The target is a CARD domain-containing protein from Hucho hucho.

Target sequence: MFGKCISYFSLHTPPDTVLIGGLEVRVVEQLRFVWLKFVEKVSEPIIKCLLDGLLQKKVINDYEKDSVKVMAERADKARAIIDMVLQKGTFACLTMKTLMFELDQCLCSELGLS

Starting antibody Fv (heavy chain H: and light chain L:, each numbered sequentially): VH: DVQLQESGPSLVKPSQTLSLTCSVTGDSITRQDWSWIRKFPGNRLEYMGYVDYEGDTKYNPSLKSRISITRDTSKNQYYLDLNSVTTEDTATYYCANTNTFYWGQGTLVTVSA VL: DIVLTQSPATLSVTPGNSVSLSCRASQSVNEFLHWYQQKSHESPRLLIKYANILESGIPSRFSGSGSGTDFTLSINSVETEDFGMYFCQQAFRAIETFGGGTKLEIK

A model of the two together, with the target as the first chain:
Amino acid sequence: MFGKCISYFSLHTPPDTVLIGGLEVRVVEQLRFVWLKFVEKVSEPIIKCLLDGLLQKKVINDYEKDSVKVMAERADKARAIIDMVLQKGTFACLTMKTLMFELDQCLCSELGLS
Amino acid sequence: DVQLQESGPSLVKPSQTLSLTCSVTGDSITRQDWSWIRKFPGNRLEYMGYVDYEGDTKYNPSLKSRISITRDTSKNQYYLDLNSVTTEDTATYYCANTNTFYWGQGTLVTVSA
Amino acid sequence: DIVLTQSPATLSVTPGNSVSLSCRASQSVNEFLHWYQQKSHESPRLLIKYANILESGIPSRFSGSGSGTDFTLSINSVETEDFGMYFCQQAFRAIETFGGGTKLEIK
Repeated sequence: MFGKCISYFSLHTPPDTVLIGGLEVRVVEQLRFVWLKFVEKVSEPIIKCLLDGLLQKKVINDYEKDSVKVMAERADKARAIIDMVLQKGTFACLTMKTLMFELDQCLCSELGLS
Repeated sequence: DVQLQESGPSLVKPSQTLSLTCSVTGDSITRQDWSWIRKFPGNRLEYMGYVDYEGDTKYNPSLKSRISITRDTSKNQYYLDLNSVTTEDTATYYCANTNTFYWGQGTLVTVSA
Repeated sequence: DIVLTQSPATLSVTPGNSVSLSCRASQSVNEFLHWYQQKSHESPRLLIKYANILESGIPSRFSGSGSGTDFTLSINSVETEDFGMYFCQQAFRAIETFGGGTKLEIK
């Protein structure tokens, strides 16, 4: 049971664009930009919630979710999730950003996604 | 397995509007940002602009008010309109998604009197 | 606008030799630099994404390096199918730009 999977999806939507170096950046580039810090900082409980949320939003399928779950290391799971979402494009990246905002606002703030 | 296919006329007269269609299969156009890119004779590539997942557009300033990119979500198509063309607009036109790296085959459009 | 300057404009090489192609950006694009190959009458083919990630299905003789403003595409032991145009593309700024290209040709 993941105690941090509580979410208020309808209450908060992160901005679609963020300034990086004074330049407006689209959501795919935002996630690529924070790739290293996400891998370094995301917790195992948040990973499990992200997988469930991405599955619910049909960004990933059951095979893709299971392929991440069987990995031994937290960082490998984190890389697999964010790489897979980046490859799936704009809706996938926006969905992940929205889920992260709802699940871990502190991490979103540290990453500059809020 | 996403596919993009350009269609439209291969010959356009100066001062007319160049109109192209990109048909997308394997993904919904409401889930991605969609671009038009052209390659001039001499192999120079120019990013023309995009329509995003919400239907908002952004254009290369070099094209100013001549360019319009639109979409039809019911047909899963997006479009390029380039107004007031000259012979300098002769190029191979590509529809593309540069976030997921899919490109159409390209269509040569010649602008000639 | 972010200008990408590719050098050299033309590179003549005997198959089996190794080459490096340069792309320099007028301002930092961080890691958002992609490399494409384009042969006559074909669409651009992605080789390297995000400066150094080899695209699936691309031979391992291709590699990319650099970040910020200075980027390199390396081809170890050039093969005859490698001749053609090579372009860099920045995707950091929303209106993306391309370099002028490097033509790789047989010596």

All structures and changes in binding described here are computed predictions, not laboratory measurements.

The first step, H:Lys58→Asn / L:Ala91→Gly, ranks far lower than the starting design. The original side chains only graze the target, H:Lys58 at Glu24 and L:Ala91 at Glu29, yet the variant has no reliable predicted pose. Such faint contacts do not explain the drop, and neither substitution can be singled out. The starting design remains the current lead.

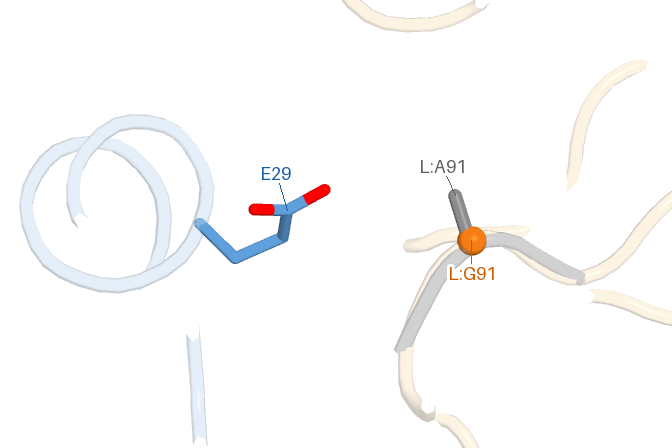
L:Ala91→Gly near the target's Glu29, overlaid on the earlier pose, with the old side chain gray, the new one orange and target residues blue. Only one of the repeated predictions is pictured each time, with dashes for its possible hydrogen bonds; the text goes by what most predictions agree on, which may be fewer bonds.

H:Asp33→Tyr / L:Phe32→Trp also ranks far lower. In the lead, H:Asp33 in CDR-H1 forms a salt bridge with the target's Arg26 and rests against Thr90, while L:Phe32 in CDR-L1 lies on the target's Glu29, Arg32 and Phe33. The model cannot place the variant with confidence. Both new side chains are bigger and one gives up a charge, so crowding or the missing ion pair could be responsible.

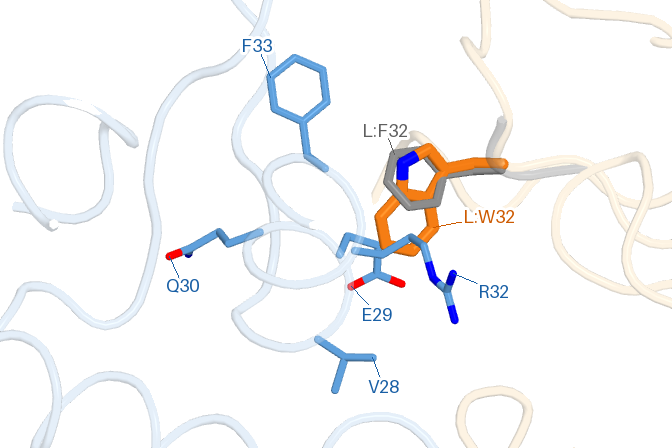
L:Phe32→Trp overlaid on the earlier pose, with the target's Val28, Glu29, Gln30, Arg32 and Phe33.

On its own, H:Tyr53→Lys drops the design far down the ranking. The tyrosine, in CDR-H2, sits against the target's helical residues Thr90 and Leu94, and with lysine no dependable pose emerges. A flexible, charged chain is probably a poor replacement for a broad ring on this largely nonpolar patch.

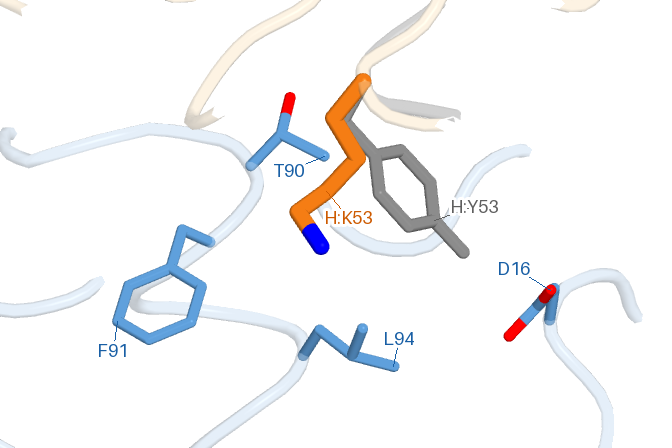
H:Tyr53→Lys overlaid on the earlier pose, with the target's Asp16, Thr90, Phe91 and Leu94.

Next comes H:Gln32→Lys / L:Glu31→Ile, which ranks far below the lead. H:Gln32 hydrogen-bonds to the target's backbone at Lys88 and Thr90 and touches Gly89, whereas L:Glu31 only brushes the target's Arg32. The variant's placement is uncertain. Lysine cannot both donate and accept hydrogen bonds as an amide does, which may matter here, but the paired substitution clouds the cause.

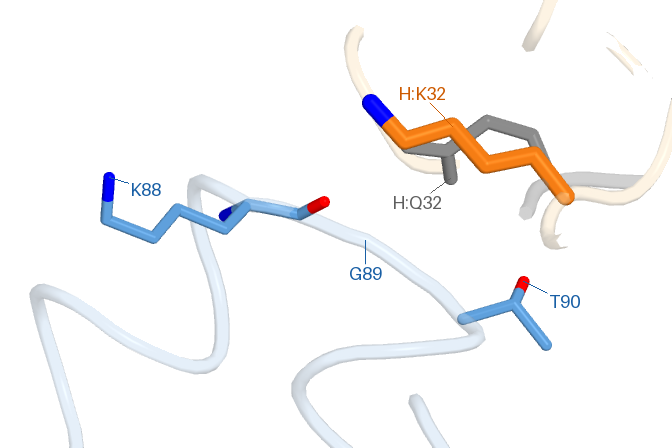
H:Gln32→Lys overlaid on the earlier pose, with the target's Lys88, Gly89 and Thr90.

H:Thr100→Arg leaves the ranking about where it was. This CDR-H3 threonine hardly reaches the target's Gln87, Lys88 and Gly89, while arginine hydrogen-bonds to the Gln87 backbone and leans on Gly89. Elsewhere, H:Tyr53 picks up the target's Phe91 and L:Arg93 loses Leu23. The new bond brings no net predicted gain, and the substitution is not kept.

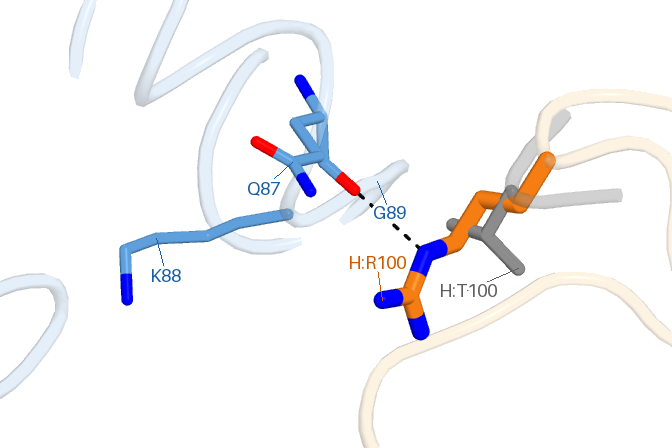
H:Thr100→Arg beside the target's Gln87, Lys88 and Gly89.

With L:Phe32→Tyr, the design ranks lower. The phenylalanine's contacts with the target's Glu29, Arg32 and Phe33 give way to a pose too uncertain to read. Since the only addition is a hydroxyl, the site may have little room for a larger or more polar ring, which would also fit the earlier tryptophan variant.

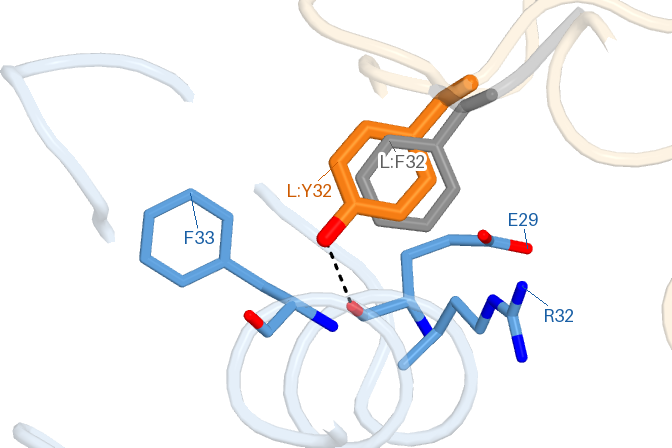
L:Phe32→Tyr with the target's Glu29, Arg32 and Phe33.

The same swap in CDR-L3, L:Phe92→Tyr, ranks level with the lead. Phenylalanine covers the target's strand residues Ile20 and Leu23. Tyrosine keeps only Leu23, and H:Asp33 ends up near the target's like-charged Asp16. This position seems more forgiving than L:32, but the phenylalanine stays.

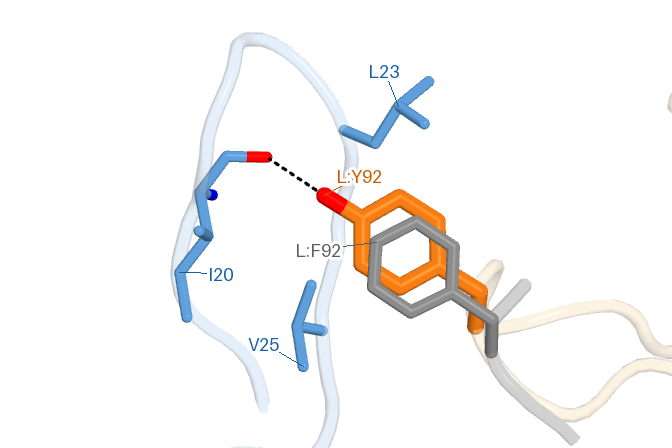
L:Phe92→Tyr with the target's Ile20, Leu23 and Val25.

H:Asn99→Phe makes little difference to the ranking. In CDR-H3, asparagine touches the target's Val28, and the larger ring extends that contact to Arg26 and Glu29. Meanwhile, H:Asp33 loses its salt bridge to Arg26. The extra packing and the broken ion pair may cancel out, and the lead is unchanged.

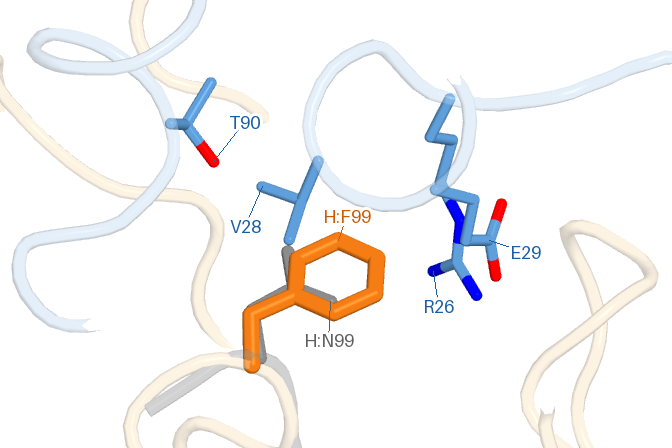
H:Asn99→Phe with the target's Arg26, Val28, Glu29 and Thr90.

L:Arg93→Ser ranks higher and becomes the current lead. Both side chains touch the target's Leu23, so the visible gains lie elsewhere. The neighboring L:Ala94 forms a backbone-to-backbone hydrogen bond with the target's Glu24, framework residue H:Tyr47 bonds to Arg26, and H:Asp33 adds a backbone hydrogen bond with Thr90. L:Glu96 also no longer sits close to the target's negative Glu29. A small, uncharged residue plausibly lets CDR-L3 settle more snugly along the target's strand.

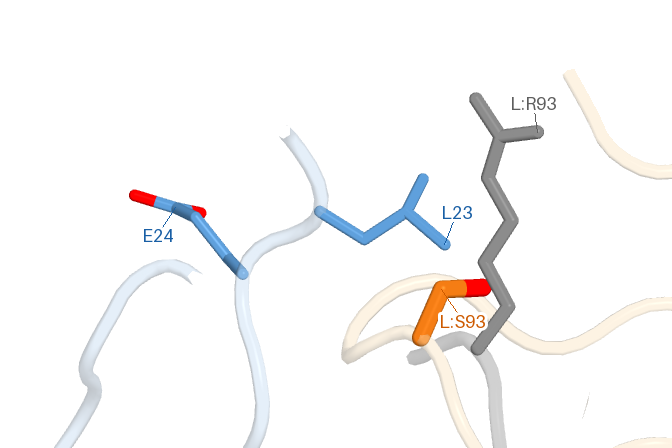
L:Arg93→Ser beside the target's Leu23 and Glu24.

Built on this new lead, H:Gln32→Gly / L:Ala94→Lys ranks lower. Glycine gives up the glutamine's hydrogen bonds to the target's Lys88 and Thr90 backbone and makes only a glancing contact with Thr90, and H:Asp33 loses its backbone bond there too. L:Lys94 gains a salt bridge to the target's Glu24, but the alanine's backbone pairing with that residue disappears, as does the lead's salt bridge from H:Lys58. In effect, the pair moves an ion pair while shedding hydrogen bonds, though either substitution could drive the decline.

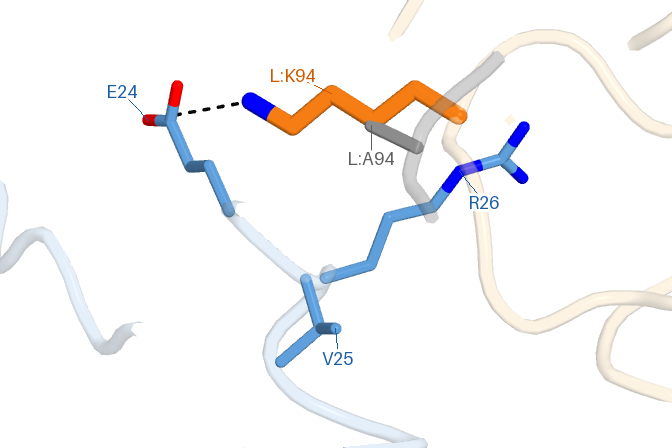
L:Ala94→Lys with the target's Glu24, Val25 and Arg26.

H:Asp33→Phe falls far below the lead. Aspartate engages both the target's Arg26 and Thr90, and with phenylalanine the model finds no convincing pose. This echoes the variant with tyrosine here. Because H:Asn99→Phe lost the same salt bridge without a net penalty, the ring's bulk may matter as well as the missing charge.

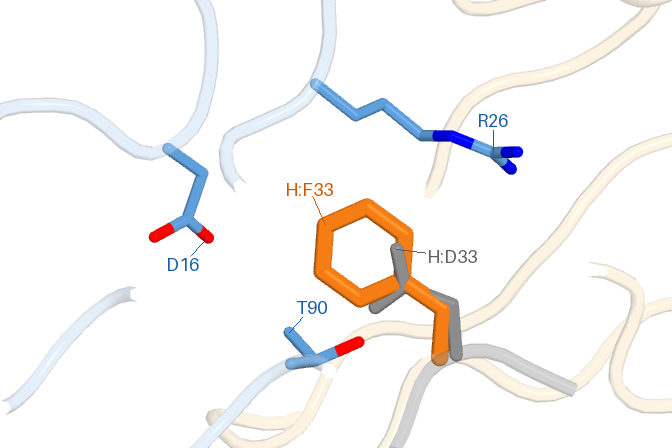
H:Asp33→Phe with the target's Asp16, Arg26 and Thr90.

In CDR-L2, L:Tyr50→Arg ranks lower. Tyrosine lies against the target's Arg32, a natural partner for an aromatic ring. The new arginine keeps the contact but puts two positive charges together, which probably accounts for some of the cost. Other contacts shift too: H:Gln32 loses its bond to the target's Thr90 backbone, and L:Gln27 replaces L:Ser93 against Leu23.

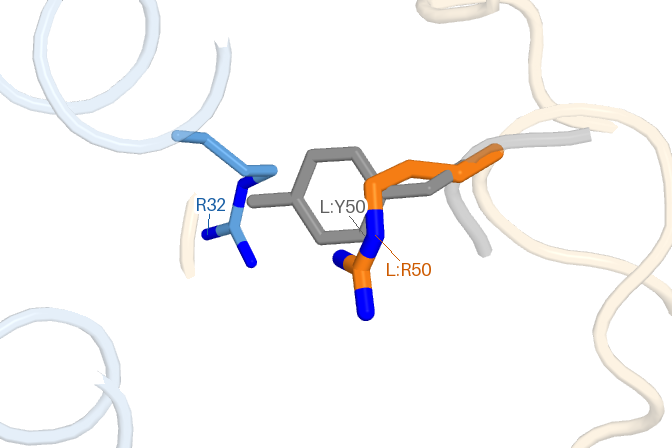
L:Tyr50→Arg beside the target's Arg32.

Nearby, L:Ile53→Val ranks about the same as the lead and is set aside. Isoleucine only skims the target's Arg32, and the shorter valine makes no consistent contact, while L:Gln27 comes to touch Leu23. A residue this peripheral appears to contribute little.

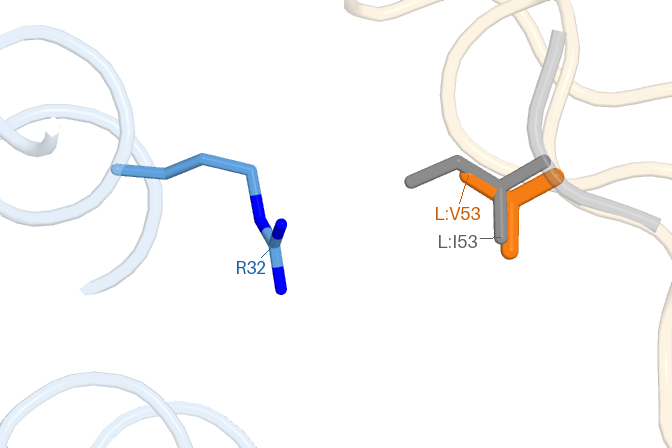
L:Ile53→Val near the target's Arg32.

The pair H:Arg31→Leu / H:Glu54→Tyr ranks far lower. H:Arg31 rests on the target's Phe91 and shares a backbone hydrogen bond with it, while H:Glu54 sits near the target's like-charged Asp16. Removing that repulsion might seem helpful, but the variant yields no trustworthy pose. The cost could come from losing the arginine, from adding a bulky ring, or from both.

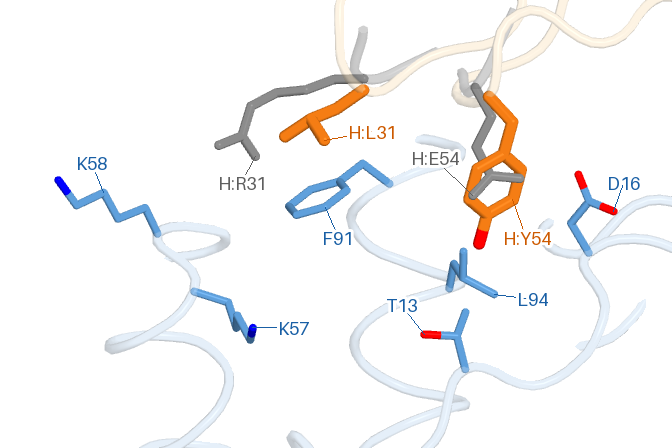
H:Arg31→Leu / H:Glu54→Tyr overlaid on the earlier pose, with target residues including Asp16, Lys58, Phe91 and Leu94.

H:Tyr53→Arg / L:Asn30→Ile likewise lands far lower in the ranking. The lead's tyrosine touches the target's Asp16, Thr90 and Leu94. Arginine keeps Leu94 and reaches Phe91 but loses the other two. At L:30, both residues contact the target's Phe33. The earlier lysine result casts suspicion on the positive charge at H:53, although this step does not isolate it.

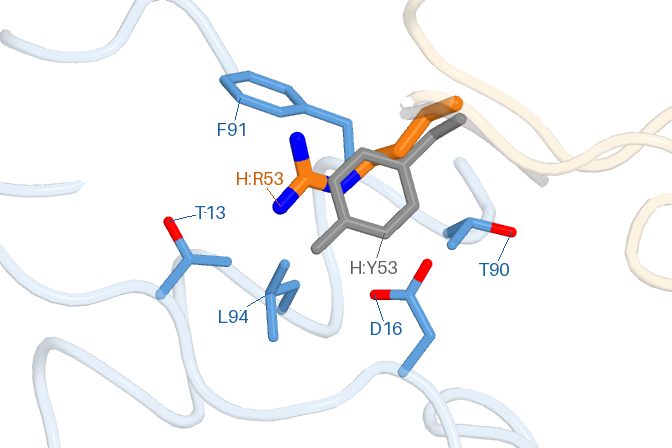
H:Tyr53→Arg with the target's Thr13, Asp16, Thr90, Phe91 and Leu94.

The conservative H:Lys58→Arg holds roughly even in rank. Arginine preserves this CDR-H2 residue's salt bridge to the target's Glu24, packs against it and adds a hydrogen bond to Thr17. H:Asp33 also gains a bond to the target's Thr90. Either positive side chain seems adequate, and the lead keeps its lysine.

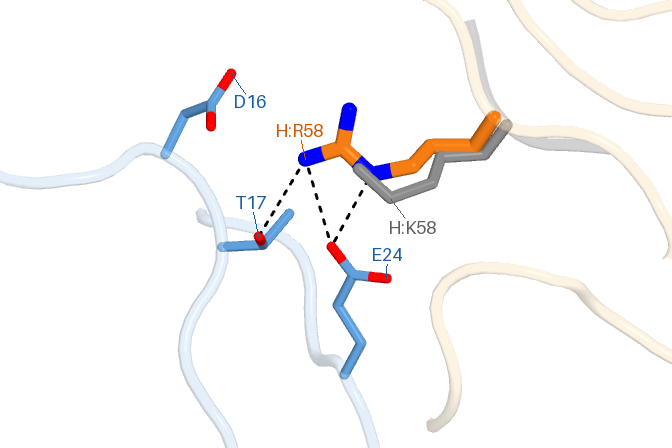
H:Lys58→Arg with the target's Asp16, Thr17 and Glu24.

For H:Tyr53→Trp / L:Ser93→Arg, the ranking is far lower. Tryptophan retains the target's Thr90 and Leu94 and trades Asp16 for Phe91, while the restored arginine touches Leu23 as serine does. Around them, H:Tyr47 and L:Ala94 lose hydrogen bonds with the target's Arg26, and L:Phe92 slips off Val25. Undoing the helpful serine probably explains part of the drop, leaving the tryptophan's share uncertain.

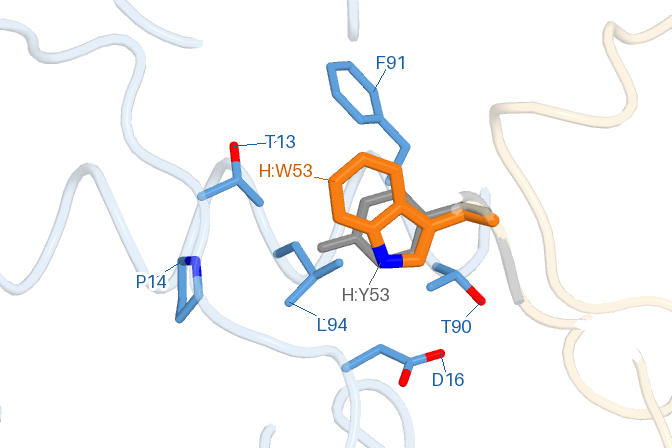
H:Tyr53→Trp with target residues including Asp16, Thr90, Phe91 and Leu94.

L:Asn30→Tyr / L:Ala91→Lys ranks higher and takes over as the current lead. Tyrosine keeps the asparagine's contact with the target's Phe33, now with an aromatic ring. Where alanine scarcely reached the target's Glu29, lysine packs against it and forms a salt bridge, despite lying near the positive Arg26. L:Tyr50 also gains a hydrogen bond to the target's Arg32, L:Phe92 reaches Phe33, and L:Gln27 touches Leu23. Both substitutions make chemical sense, but they arrive together and neither can claim the gain alone.

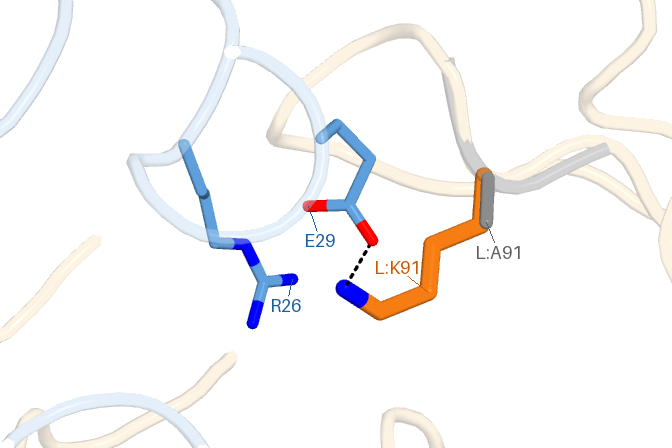
L:Ala91→Lys with the target's Arg26 and Glu29.

That design is the best overall. It carries L:Asn30→Tyr / L:Ala91→Lys / L:Arg93→Ser, ranks far higher than the start and has a confidently predicted interface.

Final sequence: VH: DVQLQESGPSLVKPSQTLSLTCSVTGDSITRQDWSWIRKFPGNRLEYMGYVDYEGDTKYNPSLKSRISITRDTSKNQYYLDLNSVTTEDTATYYCANTNTFYWGQGTLVTVSA VL: DIVLTQSPATLSVTPGNSVSLSCRASQSVYEFLHWYQQKSHESPRLLIKYANILESGIPSRFSGSGSGTDFTLSINSVETEDFGMYFCQQKFSAIETFGGGTKLEIK

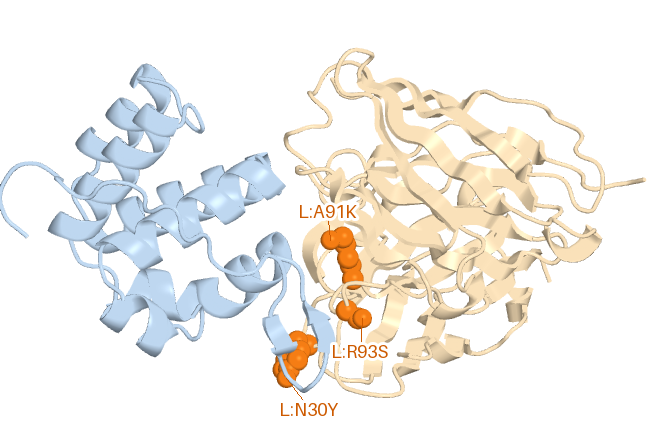
The final complex, with the target pale blue, the binder pale orange and the side chains that differ from the start as orange spheres.

For this target, the predictions favor aromatic residues over its helices and strands: H:Tyr53 on Thr90, Phe91 and Leu94, L:Phe32 on Glu29, Arg32 and Phe33, L:Tyr50 against Arg32, and phenylalanine or tyrosine at L:92 over Leu23. Among these rings, the modelled interface matches charges. H:Asp33 and L:Glu96 meet the target's Arg26, lysine or arginine at H:58 meets Glu24, and L:Lys91, favored together with L:Tyr30, meets Glu29. The predictions also favor a small serine at L:93 and keeping the hydrogen bonds that H:Arg31, H:Gln32 and L:Ala94 make to the target's backbone, although those three residues were only changed in pairs.

They argue against an aromatic ring at H:33, a larger ring at L:32, and a positive charge at H:53 or L:50. Extra contacts at H:99 and H:100 bring no clear predicted benefit.